# Reading the interface between a minibinder and CooA-1

The target is CooA-1, a transcription regulator of the carbon monoxide oxidation system from Desulfosporosinus. Its binding site is a largely hydrophobic stretch of helical surface, bordered by strands and a polar loop.

Target sequence: MNLNELRKIPLLRTLSDEQLEILQGNAQERDYKKNKRIFEPDSKDNFIMIVLEGQVRIYLAYPDGKEFTIAFLEQGDIYSSHSKTFAEAREVTKILAINAHAFHFFMLNNPTILISMVKALGDSLGNTLRIIENLAFLDIDKRLARFLLDAAKEKGVVGQEGTFINLGLSVEDIALAVGSSRQTASMLLNRWERDGVIRRNRKTVFLLDMLKLQELGGRTE

The binder has 65 residues and faces this site with its first two helices.

Starting sequence: SPPEILLAEKRDILLSLMRNMKKAGNREALDELARMANFLIGFMRRDGYNDMADRFARQVAEIMS

The predicted pose of the binder on its target:
Amino acid sequence: MNLNELRKIPLLRTLSDEQLEILQGNAQERDYKKNKRIFEPDSKDNFIMIVLEGQVRIYLAYPDGKEFTIAFLEQGDIYSSHSKTFAEAREVTKILAINAHAFHFFMLNNPTILISMVKALGDSLGNTLRIIENLAFLDIDKRLARFLLDAAKEKGVVGQEGTFINLGLSVEDIALAVGSSRQTASMLLNRWERDGVIRRNRKTVFLLDMLKLQELGGRTE
Amino acid sequence: SPPEILLAEKRDILLSLMRNMKKAGNREALDELARMANFLIGFMRRDGYNDMADRFARQVAEIMS
Repeated sequence: MNLNELRKIPLLRTLSDEQLEILQGNAQERDYKKNKRIFEPDSKDNFIMIVLEGQVRIYLAYPDGKEFTIAFLEQGDIYSSHSKTFAEAREVTKILAINAHAFHFFMLNNPTILISMVKALGDSLGNTLRIIENLAFLDIDKRLARFLLDAAKEKGVVGQEGTFINLGLSVEDIALAVGSSRQTASMLLNRWERDGVIRRNRKTVFLLDMLKLQELGGRTE
Repeated sequence: SPPEILLAEKRDILLSLMRNMKKAGNREALDELARMANFLIGFMRRDGYNDMADRFARQVAEIMS
């Protein structure tokens, strides 16, 4: 990847040519087909990943076969391969893999990037703690309701009849996000459509009855 | 357990960054990371992970000394 291509990555846009040359010498493009594993827990290949194209699922997997999704990463998102999680491509995906030691040295010597990364770490910490709470205290129907309500807060467009969300997720992806089987998530979503709580079209959701959905997700704790 | 694994991962990332910022002399970043570490310690204690929290607190204090 040349300097002009690296500068198109939003996080890297403000870097000097010298800074981009250092990154270029310590980075590789890697391509993954749908459902391909990108890394596993305690990977020996220690890199910082930037998603260039596609989508990556970050998750925990247990010996009993259950999985819990921590995040879906999209273009521009960053994640470390040195973690206790798995990463898999959810579609054809391209990443920039940066040597972790080189990246840390670069970050230490660039105050703007350092501030951005500390903020991203804070956001990642908050998301992790929310997932832990959900694992301990919520039923599948409550988890699904909270998932939709959270998406509405992040990227919902409020209208006269309700809130529109372009999720960009299949029913299978939604099920993975809430720790449910696809069948259970589908059954709940279909029931909520029949009850007039939501309306769905492909990967978009229209929240019709916000009060009912808030009731299903429980009170804030 | 899954919560312990996730908490330990964030602890280890914070400790690693804090040690690097201490070595680099970047006091402002170190202080911000310490605030984040103290927030995580509080969460650990609230949810009953007291041994992990106590050990993490000692490690943070050592770095900040």

All structures and binding outcomes here are computed rather than measured. Each variant is built on the best design so far, called the incumbent, and compared with it.

## Around the target's long helix and polar loop

Binder R46, in helix 2, forms a salt bridge with target E133. Is the R46A variant predicted to bind more tightly than the starting design?

Result: No; predicted binding is far weaker, and no reliable pose emerges. Alanine gives up both length and positive charge, either of which may matter beside the target's glutamate.

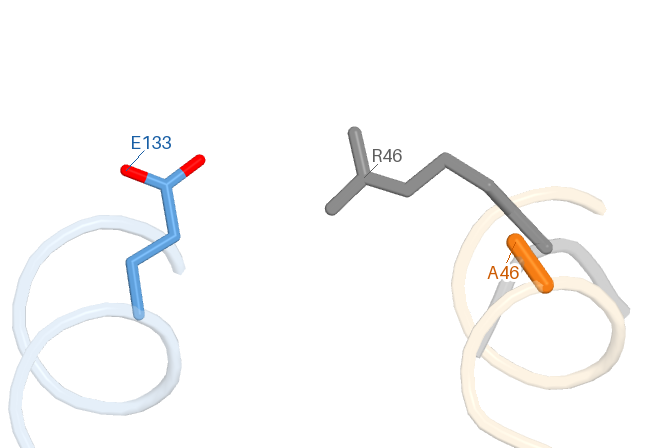
R46A beside target E133, with the old side chain in gray, the new one in orange and the target in blue. Here and below, any dashes link polar atoms that lie close in one sampled model; a bond that most other predictions lack is treated as absent in the text.

Binder L6, in helix 1, nestles among target L60, I70, T128 and I132. Should L6T be considered a downgrade?

Result: Yes, a large predicted downgrade, with the binder's placement uncertain. Threonine is probably too short and polar for this mostly hydrophobic pocket.

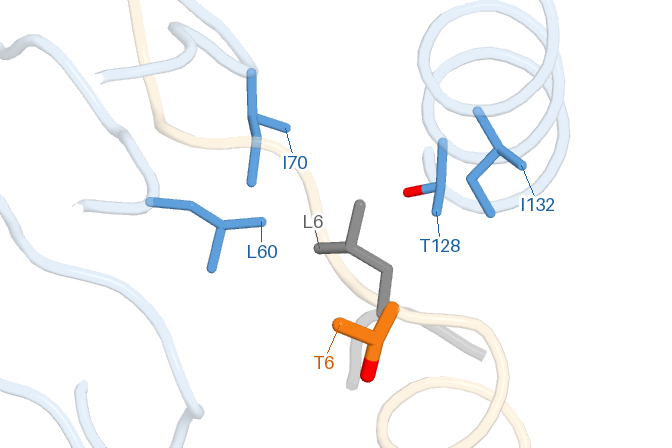
L6T, overlaid on the earlier pose, with target L60, I70, T128 and I132.

Binder E9, a turn further along, rests against S83 in the target's loop. Does E9Y make a weaker or stronger partner?

Result: Much weaker, the prediction suggests, with no dependable bound arrangement. A bulky, neutral ring may suit this polar loop less well than a flexible carboxylate.

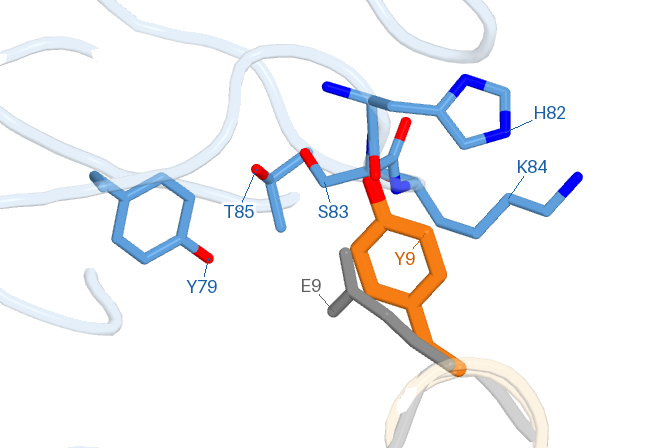
E9Y, overlaid on the earlier pose, near target Y79, S83 and K84.

E9N puts a small amide in place of the same glutamate beside target S83. Does this variant bind more tightly?

Result: No; modelled binding is weaker, and the pose is unresolved. Polarity alone seems insufficient, so glutamate's reach or charge may count.

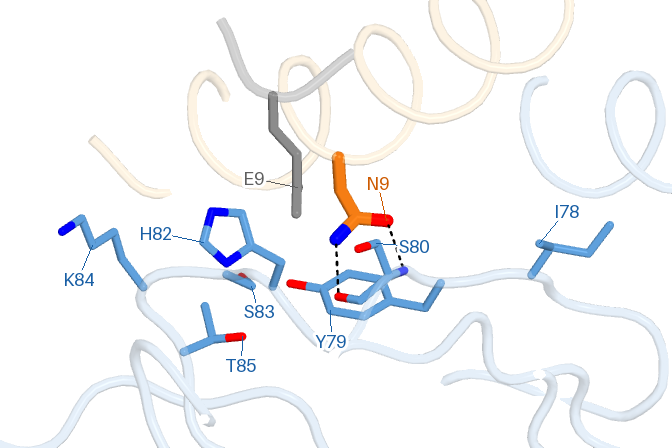
E9N near target Y79, S83, K84 and T85.

Binder F43, in helix 2, lies across target L129, I132 and E133. Is F43Y, which adds a hydroxyl, a downgrade?

Result: Yes, a predicted downgrade, without a trustworthy pose. The hydroxyl may be costly to bury against this partly hydrophobic patch.

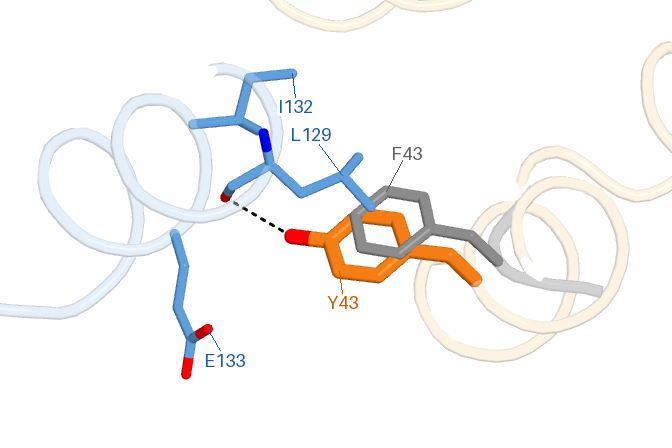
F43Y with target L129, I132 and E133.

Binder K10, in helix 1, hydrogen-bonds to target S124 and runs alongside L125 and T128. Is K10H a weaker or stronger partner?

Result: Far weaker, by prediction, and the binder has no clear seat. Histidine probably cannot reproduce lysine's combination of a long nonpolar stem and a hydrogen-bonding tip.

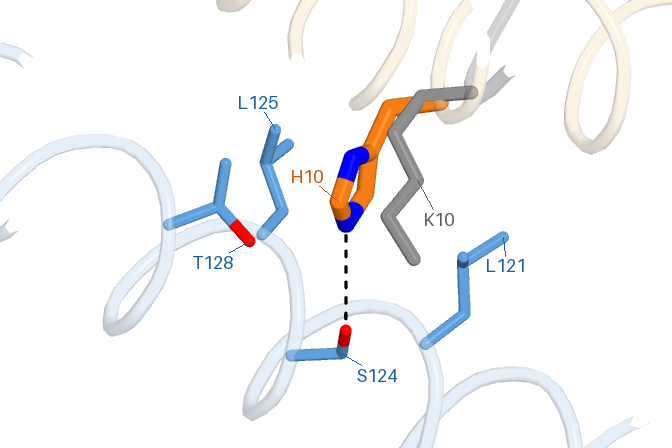
K10H among target L121, S124, L125 and T128.

## The leucine-rich helical face

Binder M21, late in helix 1, touches target L108 and L114. Does M21A bind more tightly than the incumbent, still the starting design?

Result: Yes, it is predicted to bind more tightly, and it becomes the incumbent. A21 only grazes target L114, but binder L17 gains contact with target M117 and L121, and binder E9 gains a hydrogen bond to target Y79. Removing bulk may let the whole helix settle more favorably.

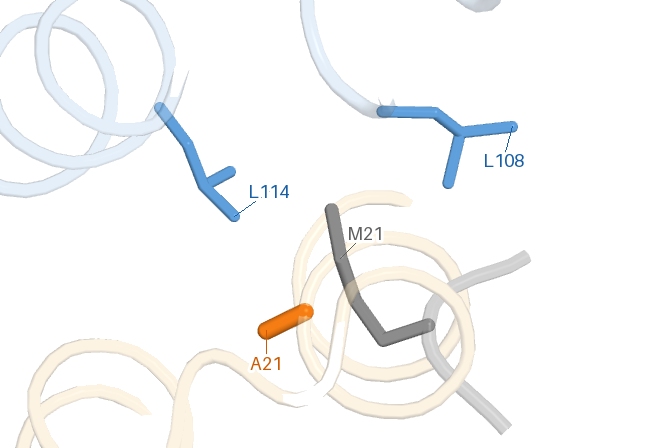
M21A beside target L108 and L114.

Binder L40, in helix 2, meets target L125. Should L40Y count as a downgrade?

Result: Yes, a severe one in the prediction, leaving no convincing pose. Tyrosine's larger, polar-tipped ring probably crowds a close fit between two leucines.

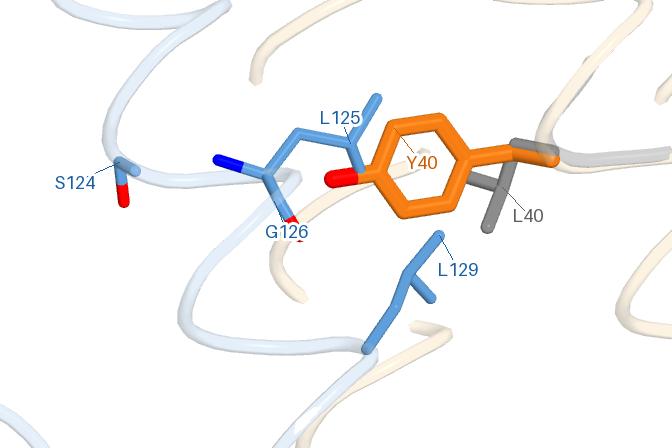
L40Y, overlaid on the earlier pose, with target S124, L125, G126 and L129.

## The flanks of the site

Binder K23, near the end of helix 1, leans on target L108. Does the charge reversal K23E make a weaker or stronger partner?

Result: Stronger, it appears from the computation, and K23E joins M21A in the incumbent. E23 still touches target L108, while distant binder I5 picks up target L60. These contacts do not clearly explain the gain, though negative charge may be preferred here.

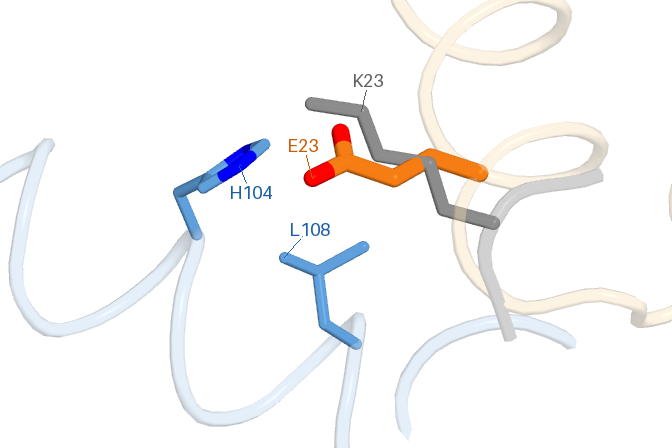
K23E near target H104 and L108.

On the opposite flank, binder R46 retains its salt bridge to target E133. Does R46K tighten binding?

Result: No, predicted binding is essentially unchanged, and the incumbent keeps arginine. K46 makes no persistent target contact, so a fixed salt bridge seems dispensable in this design. Given alanine's earlier loss, a long, positive side chain may be what matters.

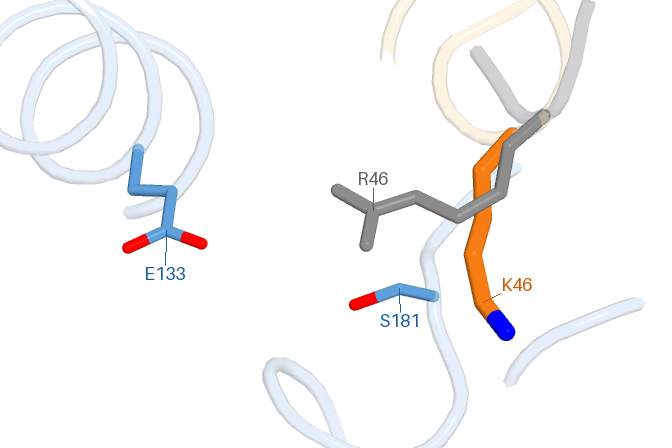
R46K with target E133 and S181.

Binder A29, early in helix 2, sits against target L114. Is A29Y a step down from the incumbent?

Result: Yes, a large predicted step down, with no well-defined complex. The helices probably approach too closely here to admit a ring.

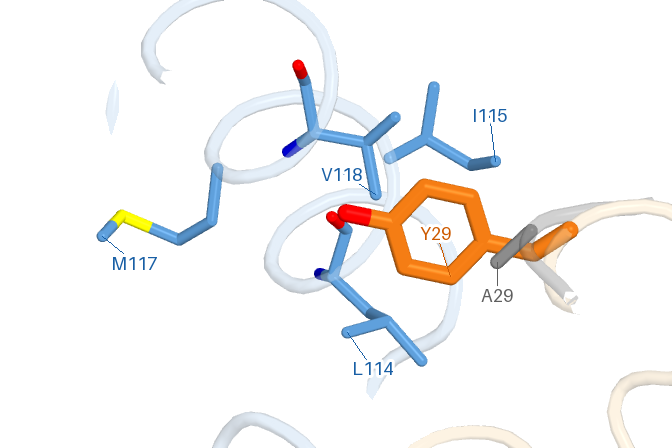
A29Y, overlaid on the earlier pose, with target L114, I115, M117 and V118.

E23R restores positive charge where binder E23 touches target L108. Is this variant a weaker or stronger partner?

Result: Weaker, as modelled, so E23 stays. R23 also touches target L108, leaving the loss unexplained by contacts. Glutamate now outranks both lysine and arginine, which supports a charge preference.

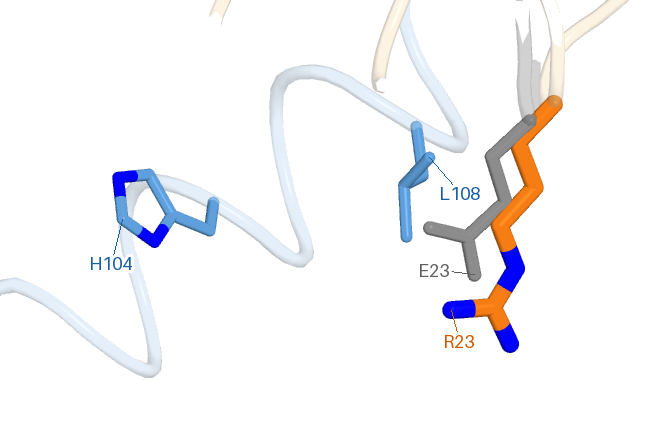
E23R near target H104 and L108.

## Pockets and patches facing the binder's helices

In the incumbent, binder L6 contacts target I70 and I132. Does the aromatic variant L6F bind more tightly?

Result: No; computed binding is far weaker, and the pose is unreliable. With threonine also faring badly, the pocket seems to select for size and shape as well as hydrophobicity.

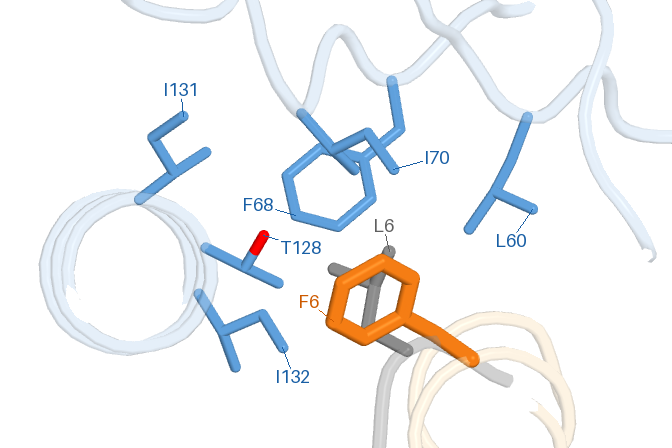
L6F among target L60, F68, I70, T128, I131 and I132.

Binder N20, in helix 1, hydrogen-bonds to target H104. Should N20I be considered a downgrade?

Result: No, a large predicted upgrade, and it is carried forward. I20 gives up the hydrogen bond and presses against target H104, M107 and L108. Covering this largely nonpolar patch is probably worth more than a hydrogen bond for which water can compete.

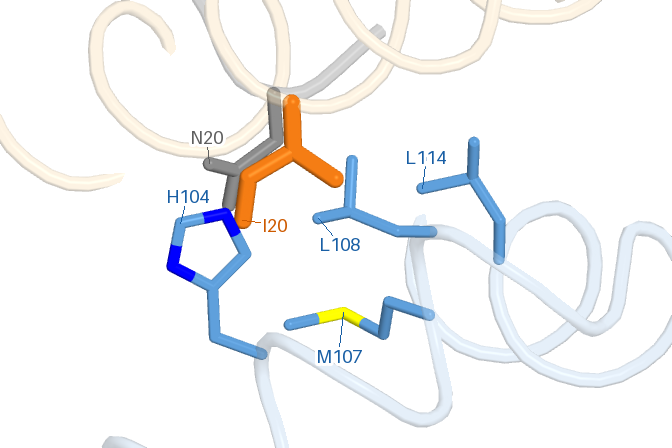
N20I with target H104, M107, L108 and L114.

Binder L6 now touches target L60, I70, T128 and I132. Is L6M a weaker or stronger partner?

Result: Apparently neither, by prediction, so leucine stays. M6 keeps target I70, T128 and I132 and trades L60 for F68 and I131. Binder I20 gains target L114, while binder E9 loses its hydrogen bonds to target S83 and the K84 backbone. Flexible methionine seems to fit where a rigid ring does not, with gains and losses perhaps cancelling.

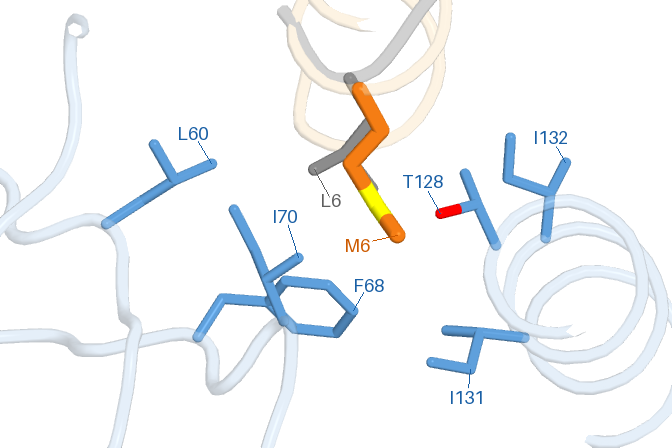
L6M among target L60, F68, I70, T128, I131 and I132.

F43K puts a lysine where binder F43 covers target L129, I132 and E133. Does it bind more tightly than the incumbent?

Result: No; expected binding is far weaker, and the binder cannot be placed with confidence. Any attraction to target E133 probably fails to repay the lost hydrophobic cover, consistent with the penalty for tyrosine's added polarity.

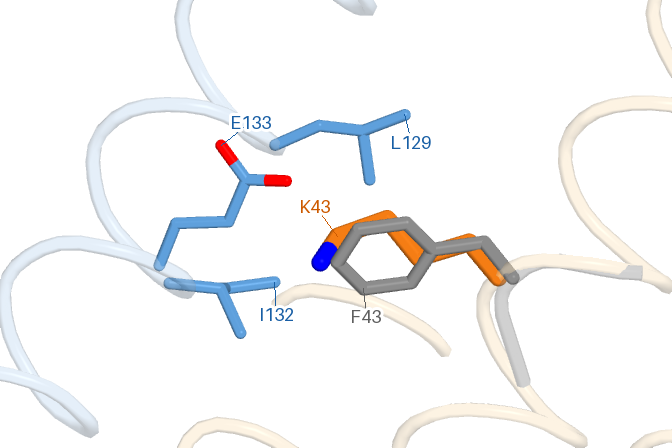
F43K, overlaid on the earlier pose, with target L129, I132 and E133.

## The interface as a whole

The best design is N20I + M21A + K23E. It ranks far above the start in predicted binding, and its interface is modelled with confidence.

Final sequence: SPPEILLAEKRDILLSLMRIAKEAGNREALDELARMANFLIGFMRRDGYNDMADRFARQVAEIMS

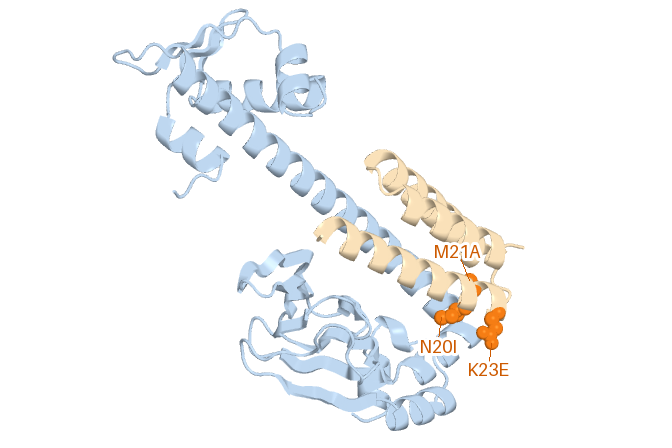
The final complex, with the target in pale blue, the binder in pale orange and the side chains of N20I + M21A + K23E as orange spheres.

The predictions favor a well-fitted hydrophobic face. Binder position 6 suits leucine or methionine in the pocket around target I70 and I132. Position 20 suits isoleucine against target M107 and L108, position 40 leucine against target L125, and position 43 phenylalanine over target L129 and I132. Binder I13, L14, L17 and M36 surround target L121, although no variant tests them. Near target L114, small alanines are favored at binder positions 21 and 29.

Among polar residues, the predictions favor binder E9 for hydrogen bonds to target Y79, S83 and the K84 backbone, and binder K10 for target S124. They also prefer glutamate at binder position 23 and arginine or lysine at 46. On the binder, they argue against introducing rings at 6, 9, 10, 29 or 40, shortening 6 or 9, cutting 46 to alanine, adding polarity at 43, and placing positive charge at 23.